User: How does a binder grip a largely helical surface where greasy side chains lie among charged ones, which are costly to pull away from water? My target is the toxin HicA from Burkholderiales, and my binder is a nanobody.

Target: MANIVKVLAQMESSPGGVRFADLVSVCEHFFGAARQSGSSHAVFKTPWAGDPRVNIQNDKGKAKAYQVRQVLQAIAKLKGQGNEL

Starting nanobody: QVQLVESGGGLVQAGGSLRLSCAASGFTVSSYTTAWFRRAPGKEREFVAAILPLIGVTFYTDSVKGRFTISRDHAKNTVSLQMNSLRPEDTAVYYCATILGRDYDDYWGQGTRVTVSA

Modelled complex:
Amino acid sequence: MANIVKVLAQMESSPGGVRFADLVSVCEHFFGAARQSGSSHAVFKTPWAGDPRVNIQNDKGKAKAYQVRQVLQAIAKLKGQGNEL
Amino acid sequence: QVQLVESGGGLVQAGGSLRLSCAASGFTVSSYTTAWFRRAPGKEREFVAAILPLIGVTFYTDSVKGRFTISRDHAKNTVSLQMNSLRPEDTAVYYCATILGRDYDDYWGQGTRVTVSA
């Protein structure tokens, strides 16, 4: 849990600095194993239809900032604590 | 200079309540992730609760879910931990911390002792 919270803090403060592997770990923690994954991207199932979706891409070891923000939105929705980004 | 000072610890019987407070200076609690950790006698420090400033989401370790509530007061620049239905296993020194990010050391308070008697 402490490591996940440290990544989440980085996702809020510096989304462009988030490593792809760290974002995968966060997504696995909240959404379970990826339903599709590879070296270049991962797709995670959500309990709702439509947006936000949890699709993340590996950009030279980093996550894309807009996808980091989408994951934050998905986590907020999952927990029922919805501040919009 | 970032400074965190915890207060509100004490001796309480099982089933009782305490409210811990973390007074922050050198930063605003609405801008940074603030967390509570605890260290029980003979054990390593463990995560208790956190509040993320941007999305407003709170996180709790499983053993405290439904009993503890983390909150912040922007006007007082404090983060609080309301602890209800306390158990002897909640006995620990409780620390407030600011999680600044991957490239920085976290800042820690000195701790406040909570003792829950059977």

Expert: It has to cover the greasy patches while finding partners for the polar groups it buries. The structures and outcomes here are all computed, so experiments might show something different. Numbering is sequential along each chain, with no antibody scheme, and each trial starts from the best design so far, the parent.

User: In CDR2, Leu52 rests on target Leu8 and Glu12; in CDR3, Ile99 touches target Lys6 and Ala9. Assume leucine 52 to asparagine and isoleucine 99 to valine are introduced. Is binding predicted to drop?

Expert: Yes, it's predicted to drop sharply, so the parent stays. No reliable pose emerges. Polar asparagine may suit the target's Leu8 poorly, but the two substitutions can't be separated.

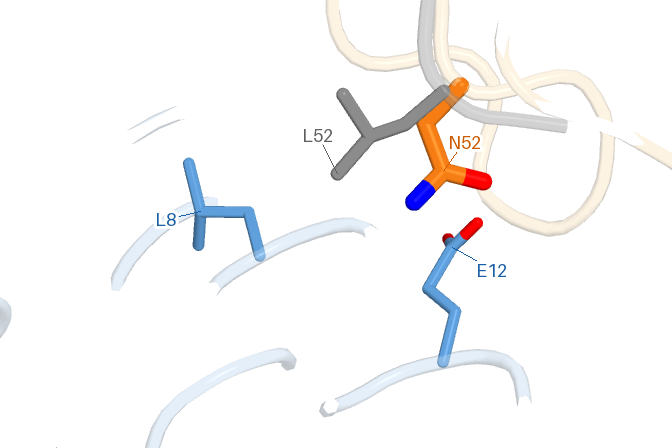
Leucine 52 to asparagine, overlaid on the parent's pose, with the old side chain gray, the new orange, and target Leu8 and Glu12 blue. Only one of the repeated predictions is pictured each time, with dashes for its possible hydrogen bonds; a bond that most other predictions lack is treated as absent in the text.

User: The binder's Arg102 forms a salt bridge with target Asp22 but lies against the like-charged Arg19. Does arginine 102 to tyrosine strengthen or weaken the complex?

Expert: It's predicted to do neither, and isn't kept. Tyrosine spreads over target Lys6, Val7 and Gln10, and hydrogen-bonds to Asp22 and the backbones of Gly17 and Arg19. Those gains may only offset the lost salt bridge.

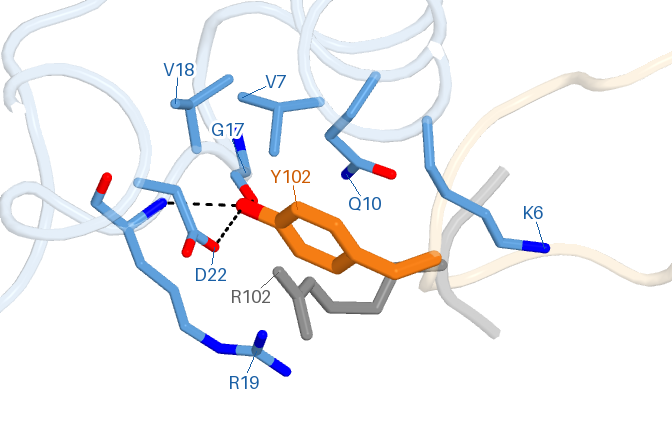
Arginine 102 to tyrosine, with target Lys6, Gln10, Arg19 and Asp22.

User: The binder's Ala50 touches target Val5, and its Asp106 pairs with target Lys6. Does a variant with alanine 50 to tryptophan and aspartate 106 to alanine lose affinity?

Expert: Yes, much of the predicted affinity is lost, and the parent stands. The variant has no dependable pose. Crowding by tryptophan, removal of the salt bridge, or both could be responsible.

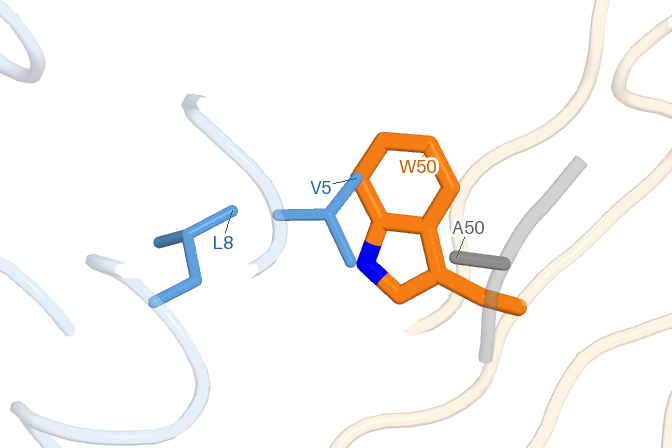
Alanine 50 to tryptophan, with target Val5 and Leu8.

User: Leu100 in CDR3 only grazes target Ser13. Is leucine 100 to tyrosine worth pursuing?

Expert: Yes, it's predicted to bind better and becomes the parent. The backbone of Tyr100 hydrogen-bonds to target Ser13, and that of binder Arg102 to target Gln10, though binder Thr58 loses a bond to target Gln81. Since the gains involve backbone, the ring may help by settling the loop.

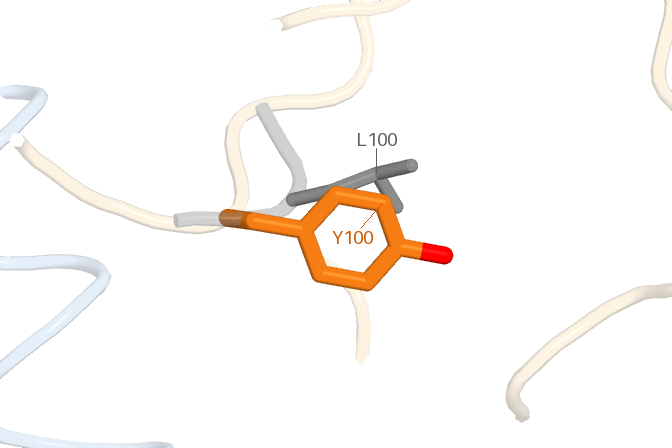
Leucine 100 to tyrosine, with no target residue near enough to draw.

User: The binder's Ile99 touches target Lys6 and Ala9, while its Asp103 bonds to target Gln10 and pairs with Arg19. What happens to affinity with isoleucine 99 to valine and aspartate 103 to arginine?

Expert: Predicted affinity falls steeply, so neither is kept. Valine retains its contacts, but Arg103 finds no steady partner, and binder Arg102 loses its salt bridge to target Asp22. Charge reversal near the target's Arg19 is a plausible cause, though this trial doesn't isolate it.

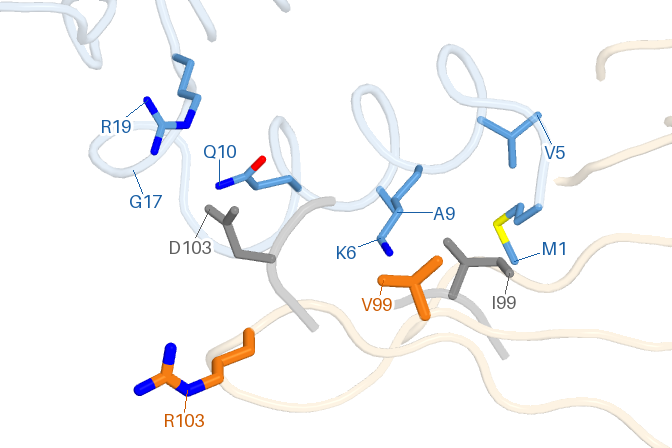
Isoleucine 99 to valine and aspartate 103 to arginine, with target Lys6, Ala9, Gln10 and Arg19.

User: Assume leucine 52 to histidine is introduced alone, where the binder meets target Leu8 and Glu12. Is binding predicted to drop?

Expert: Yes, it's predicted to drop a long way, and leucine stays. With no trustworthy pose to inspect, I can only infer that a polar ring replaces an aliphatic side chain poorly here.

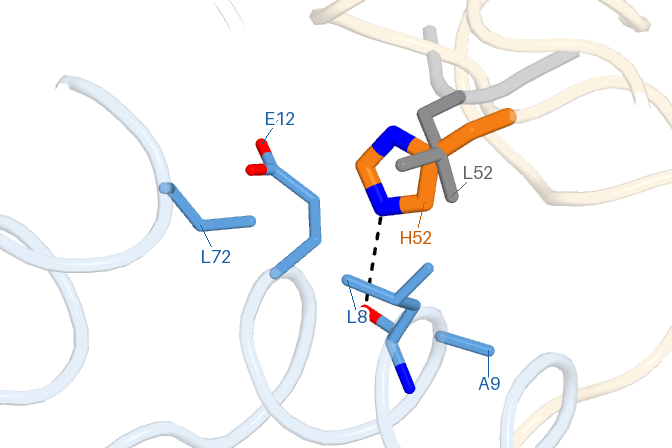
Leucine 52 to histidine, with target Leu8, Ala9, Glu12 and Leu72.

User: In CDR2, Leu54 and Ile55 both bond to target Glu12 through their backbones, and Ile55 touches target Leu72 and Leu85. Do leucine 54 to aspartate and isoleucine 55 to leucine strengthen or weaken the complex?

Expert: They greatly weaken the modelled complex and are dropped. Both backbone bonds disappear, and Leu55 keeps only target Leu72. Asp54 puts a negative charge beside target Glu12, which may push the loop away, though either substitution could contribute.

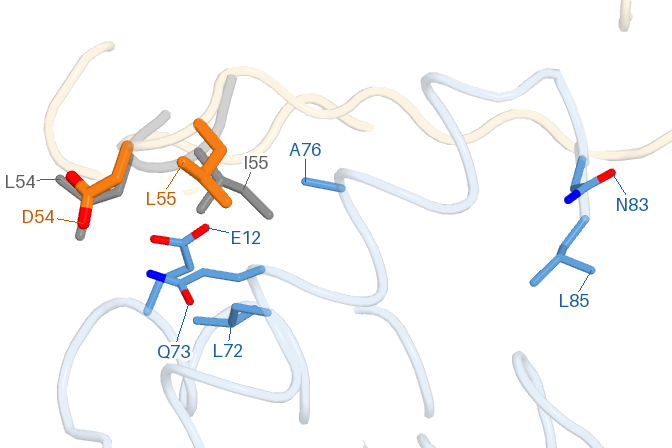
Leucine 54 to aspartate and isoleucine 55 to leucine, with target Glu12, Leu72 and Leu85.

User: The binder's Pro53 just brushes target Glu12. Does the proline 53 to arginine variant lose affinity?

Expert: No, it gains predicted affinity and becomes the parent. Arg53 hydrogen-bonds through its backbone to target Glu12 and also bonds to that residue's backbone. Proline lacks an amide hydrogen, so supplying one may be part of the benefit.

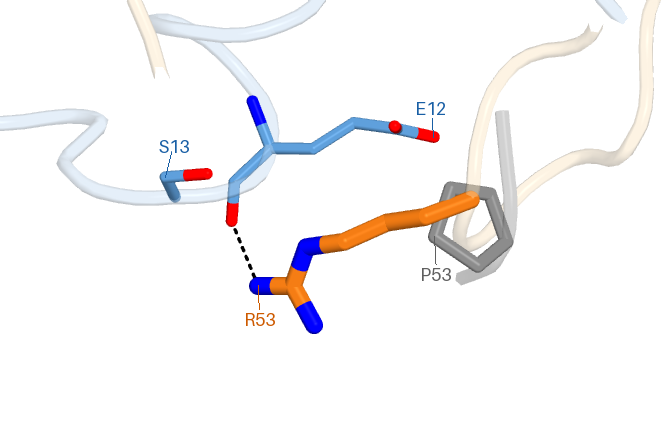
Proline 53 to arginine, with target Glu12 and Ser13.

User: Val57 in CDR2 leans on target Lys79. Is valine 57 to aspartate worth pursuing?

Expert: No, it's predicted to bind worse, so valine stays. Aspartate still touches the lysine but forms no salt bridge, so it probably gives up water without compensation.

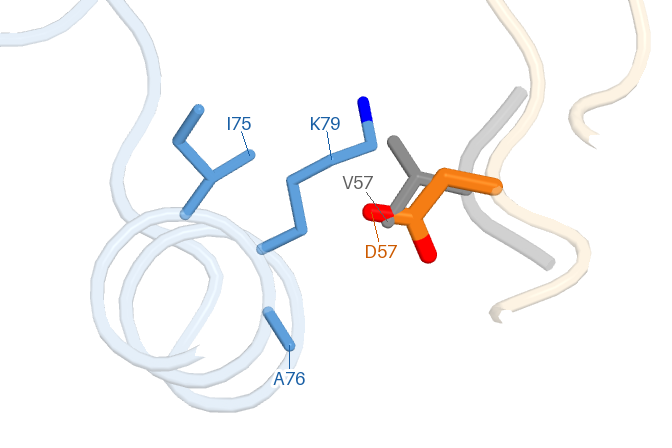
Valine 57 to aspartate, with target Ile75, Ala76 and Lys79.

User: The parent's Arg53 hydrogen-bonds with target Glu12. What happens to affinity with arginine 53 to tyrosine?

Expert: Computed affinity falls sharply, and arginine stays. Tyrosine keeps those bonds and lies against target Glu12 and Ser13, but CDR3 loses contacts with target Lys6 and Gln10. An amide hydrogen is apparently not enough, and the rigid ring may disturb how the other loop sits.

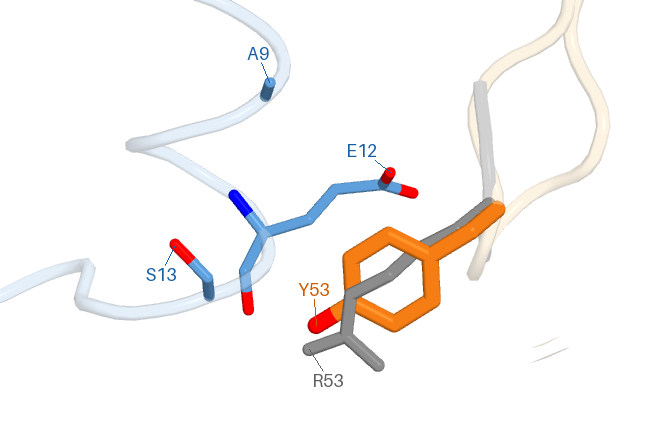
Arginine 53 to tyrosine, with target Ala9, Glu12 and Ser13.

User: The binder's Phe59 covers target Met1, Val5, Leu8 and Phe30, while its Arg102 engages target Lys6, Gln10 and Asp22 near Arg19. Assume phenylalanine 59 to valine and arginine 102 to tyrosine are introduced. Is binding predicted to drop?

Expert: No, it's predicted to rise, and both are carried forward. Val59 keeps only target Met1 and Val5, while Tyr102 makes the same broad contacts as before. Binder Arg53 gains a bond to target Ser13, although binder Asp103 loses its salt bridge. Tyrosine alone is neutral in the starting design, so the gain may come from valine, the combination or the changed parent.

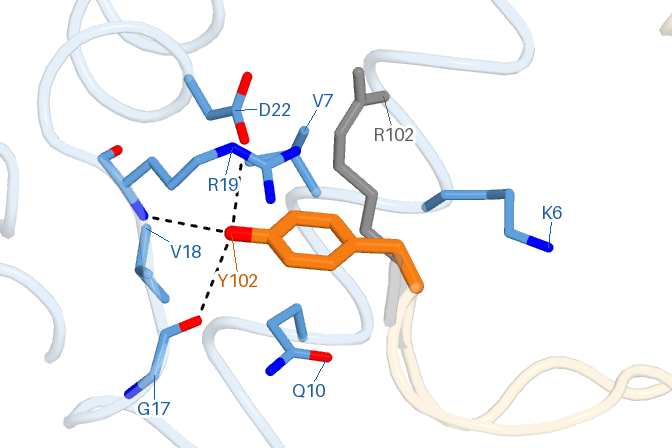
Arginine 102 to tyrosine, with target Val7, Gln10, Gly17, Arg19 and Asp22.

User: This parent's Leu52 still sits against target Leu8 and Glu12. Does leucine 52 to tyrosine strengthen or weaken the complex?

Expert: It weakens the predicted complex severely and is set aside. Tyrosine touches target Val5, Leu8 and Ala9 and bonds to the Val5 backbone, but framework Phe37 loses target Ala2. The larger ring may wedge the surfaces apart.

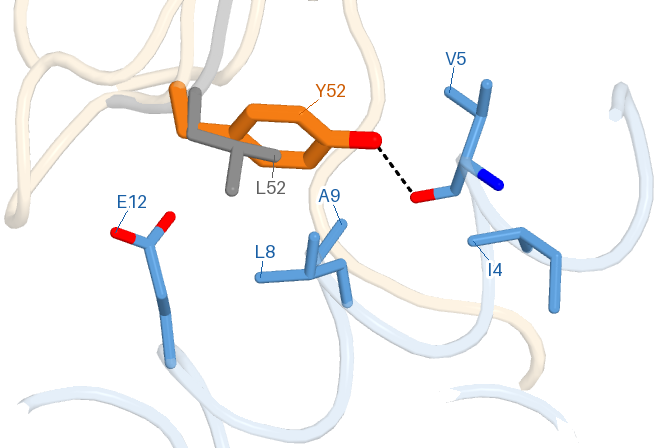
Leucine 52 to tyrosine, with target Val5, Leu8, Ala9 and Glu12.

User: Thr34 in CDR1 has no steady target contact, and binder Val57 now touches target Ile75, Ala76 and Lys79. Does a variant with threonine 34 to methionine and valine 57 to isoleucine lose affinity?

Expert: No, predicted affinity is preserved, and the parent is unchanged. Met34 finds no steady contact either, while Ile57 meets target Phe30 and Lys79, apparently trading one hydrophobic patch for another.

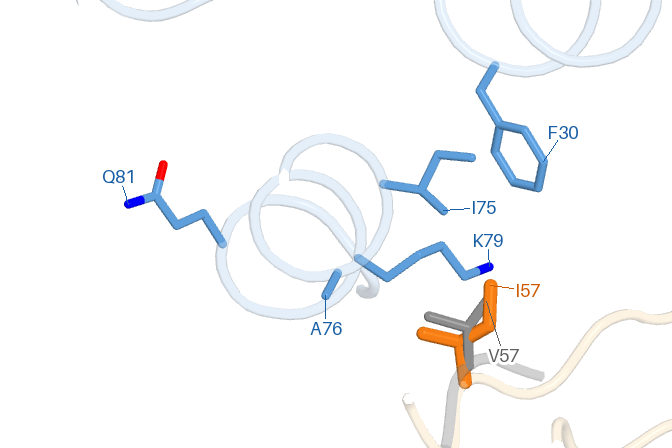
Valine 57 to isoleucine, with target Phe30, Ile75, Ala76 and Lys79.

User: Is leucine 52 to isoleucine, at the contact with target Leu8 and Glu12, worth pursuing?

Expert: Not for binding, which is predicted to be about the same, so leucine remains. Isoleucine holds target Leu8, while binder Arg53 takes up packing against target Glu12. Aliphatic character and similar size seem to matter more than exact branching.

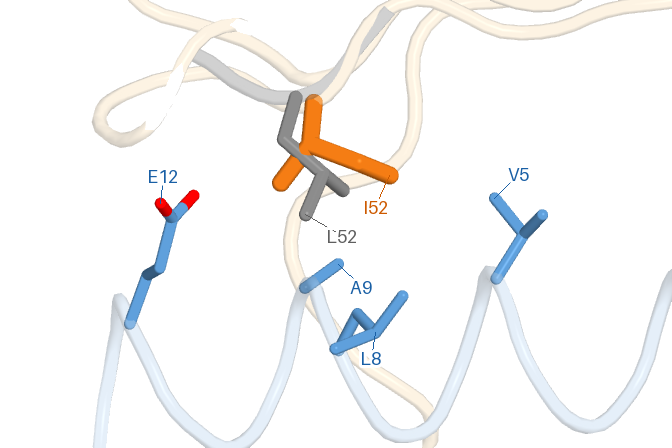
Leucine 52 to isoleucine, with target Val5, Leu8, Ala9 and Glu12.

User: Gly101 in CDR3 lightly touches target Lys6, Ala9 and Gln10. What happens to affinity with glycine 101 to glutamine?

Expert: Predicted affinity falls heavily, so glycine stays. Glutamine only skims target Gln10, Ser13 and Ser14, and binder Tyr100 loses its hold on target Ser13. The loop probably needs glycine's small size or backbone freedom.

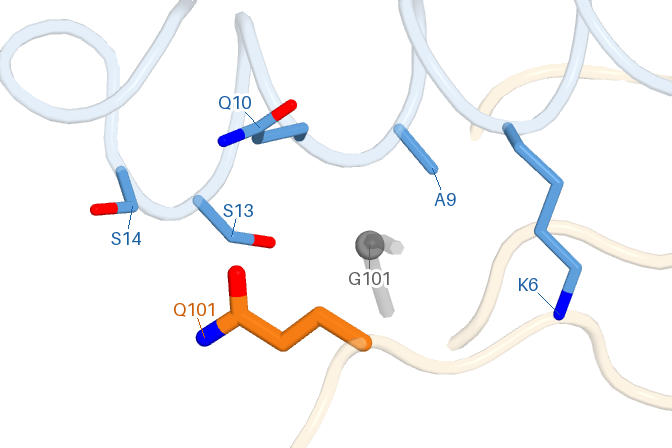
Glycine 101 to glutamine, with target Gln10, Ser13 and Ser14.

User: The binder's Leu52 meets target Leu8 and Glu12, and its Val57 meets target Ile75, Ala76 and Lys79. Assume leucine 52 to tyrosine and valine 57 to leucine are introduced. Is binding predicted to drop?

Expert: Yes, it's predicted to drop steeply, and neither is kept. Tyr52 again bonds to the target's Val5 backbone and Leu57 reaches target Phe30, but binder Phe37 and Phe47 lose target Ala2. Tyrosine alone is enough for a large predicted loss, so leucine's effect is unclear.

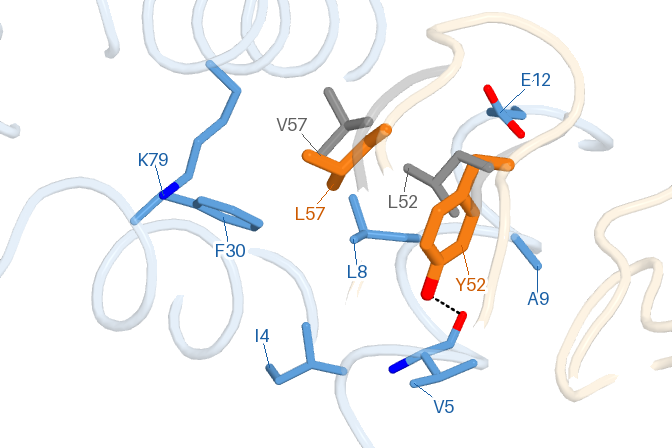
Leucine 52 to tyrosine and valine 57 to leucine, with target Val5, Leu8, Phe30 and Lys79.

User: The parent's Tyr102 spans target Lys6, Val7, Gln10, Gly17, Arg19 and Asp22. Does tyrosine 102 to valine strengthen or weaken the complex?

Expert: It does neither in the predictions, so tyrosine stays. Valine keeps target Lys6, Val7 and Gln10, including its backbone bond to Gln10, and gives up the rest. Tyrosine's extra hydrogen bonds may barely repay the cost of displacing water.

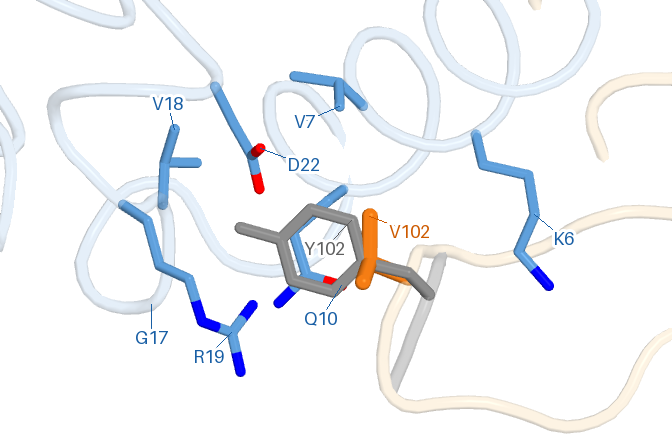
Tyrosine 102 to valine, with target Lys6, Val7, Gln10, Arg19 and Asp22.

User: The parent's Tyr100 rests on target Ser13 and bonds to it through the backbone. Does the tyrosine 100 to histidine variant lose affinity?

Expert: No, computed affinity is preserved, and the parent stands. The Ser13 contact goes, but the backbones of binder His100, Gly101 and Tyr104 now bond to target Lys6. The loop seems to find a comparable alternative grip.

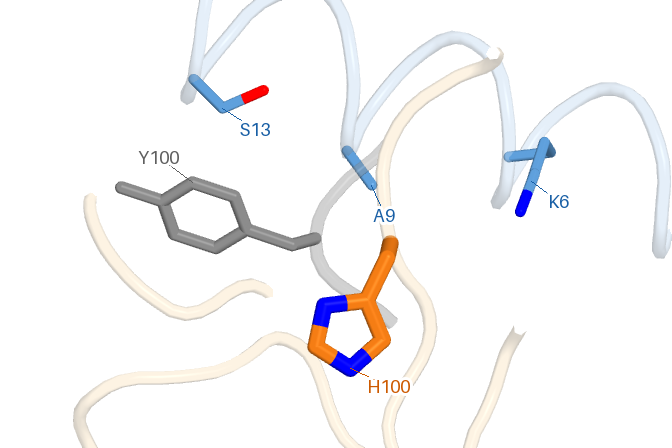
Tyrosine 100 to histidine, with target Lys6, Ala9 and Ser13.

User: At that same contact with target Ser13, is tyrosine 100 to proline worth pursuing?

Expert: No, it's predicted to bind far worse and is dropped. Proline merely grazes target Ala9, and binder Tyr102 slips off target Lys6 and Val7. Its constrained backbone and missing amide hydrogen probably distort the loop.

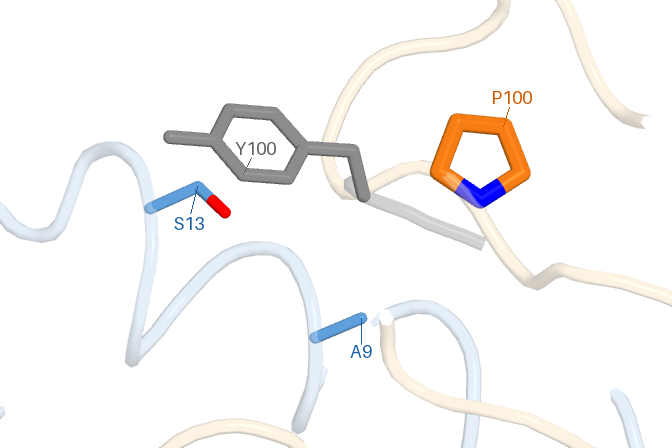
Tyrosine 100 to proline, with target Ala9 and Ser13.

User: Which design comes out best overall?

Expert: The one carrying proline 53 to arginine, phenylalanine 59 to valine, leucine 100 to tyrosine and arginine 102 to tyrosine. It's predicted to bind far better than the start, with a confidently modelled interface.

Final nanobody: QVQLVESGGGLVQAGGSLRLSCAASGFTVSSYTTAWFRRAPGKEREFVAAILRLIGVTVYTDSVKGRFTISRDHAKNTVSLQMNSLRPEDTAVYYCATIYGYDYDDYWGQGTRVTVSA

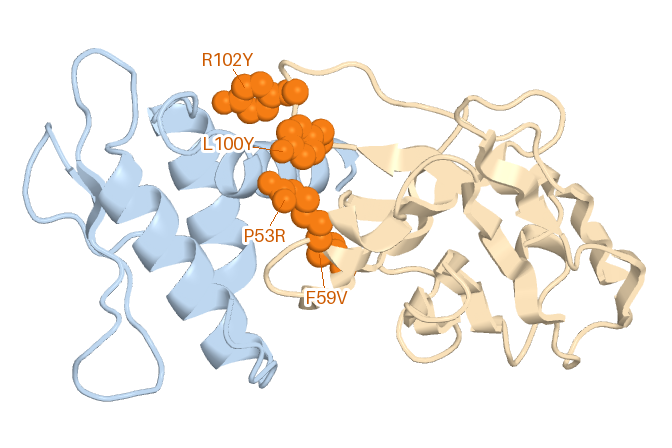
The final complex, with the target pale blue, the binder pale orange and the substituted side chains as orange spheres.

User: What does this target want from a binder?

Expert: In CDR2, the predictions favor leucine or isoleucine at 52 against target Leu8, arginine at 53, and backbone bonds from 53 through 55 to target Glu12. A modest hydrophobic residue suits 57. Binder Phe37, Phe47, Ala50 and Val59 together cover target Met1, Ala2 and Val5.

In CDR3, they favor tyrosine or histidine at 100, glycine at 101, and tyrosine or valine at 102 against target Lys6, Val7 and Gln10. Binder Asp103 and Asp106 partner target Gln10 and Lys6 and look worth keeping, though neither is tested alone.

They disfavor polar or aromatic residues at 52, tyrosine at 53, aspartate at 57, proline at 100 and glutamine at 101. Less certainly, paired substitutions warn against bulk at 50 and against like charges beside the target's Glu12 or Arg19.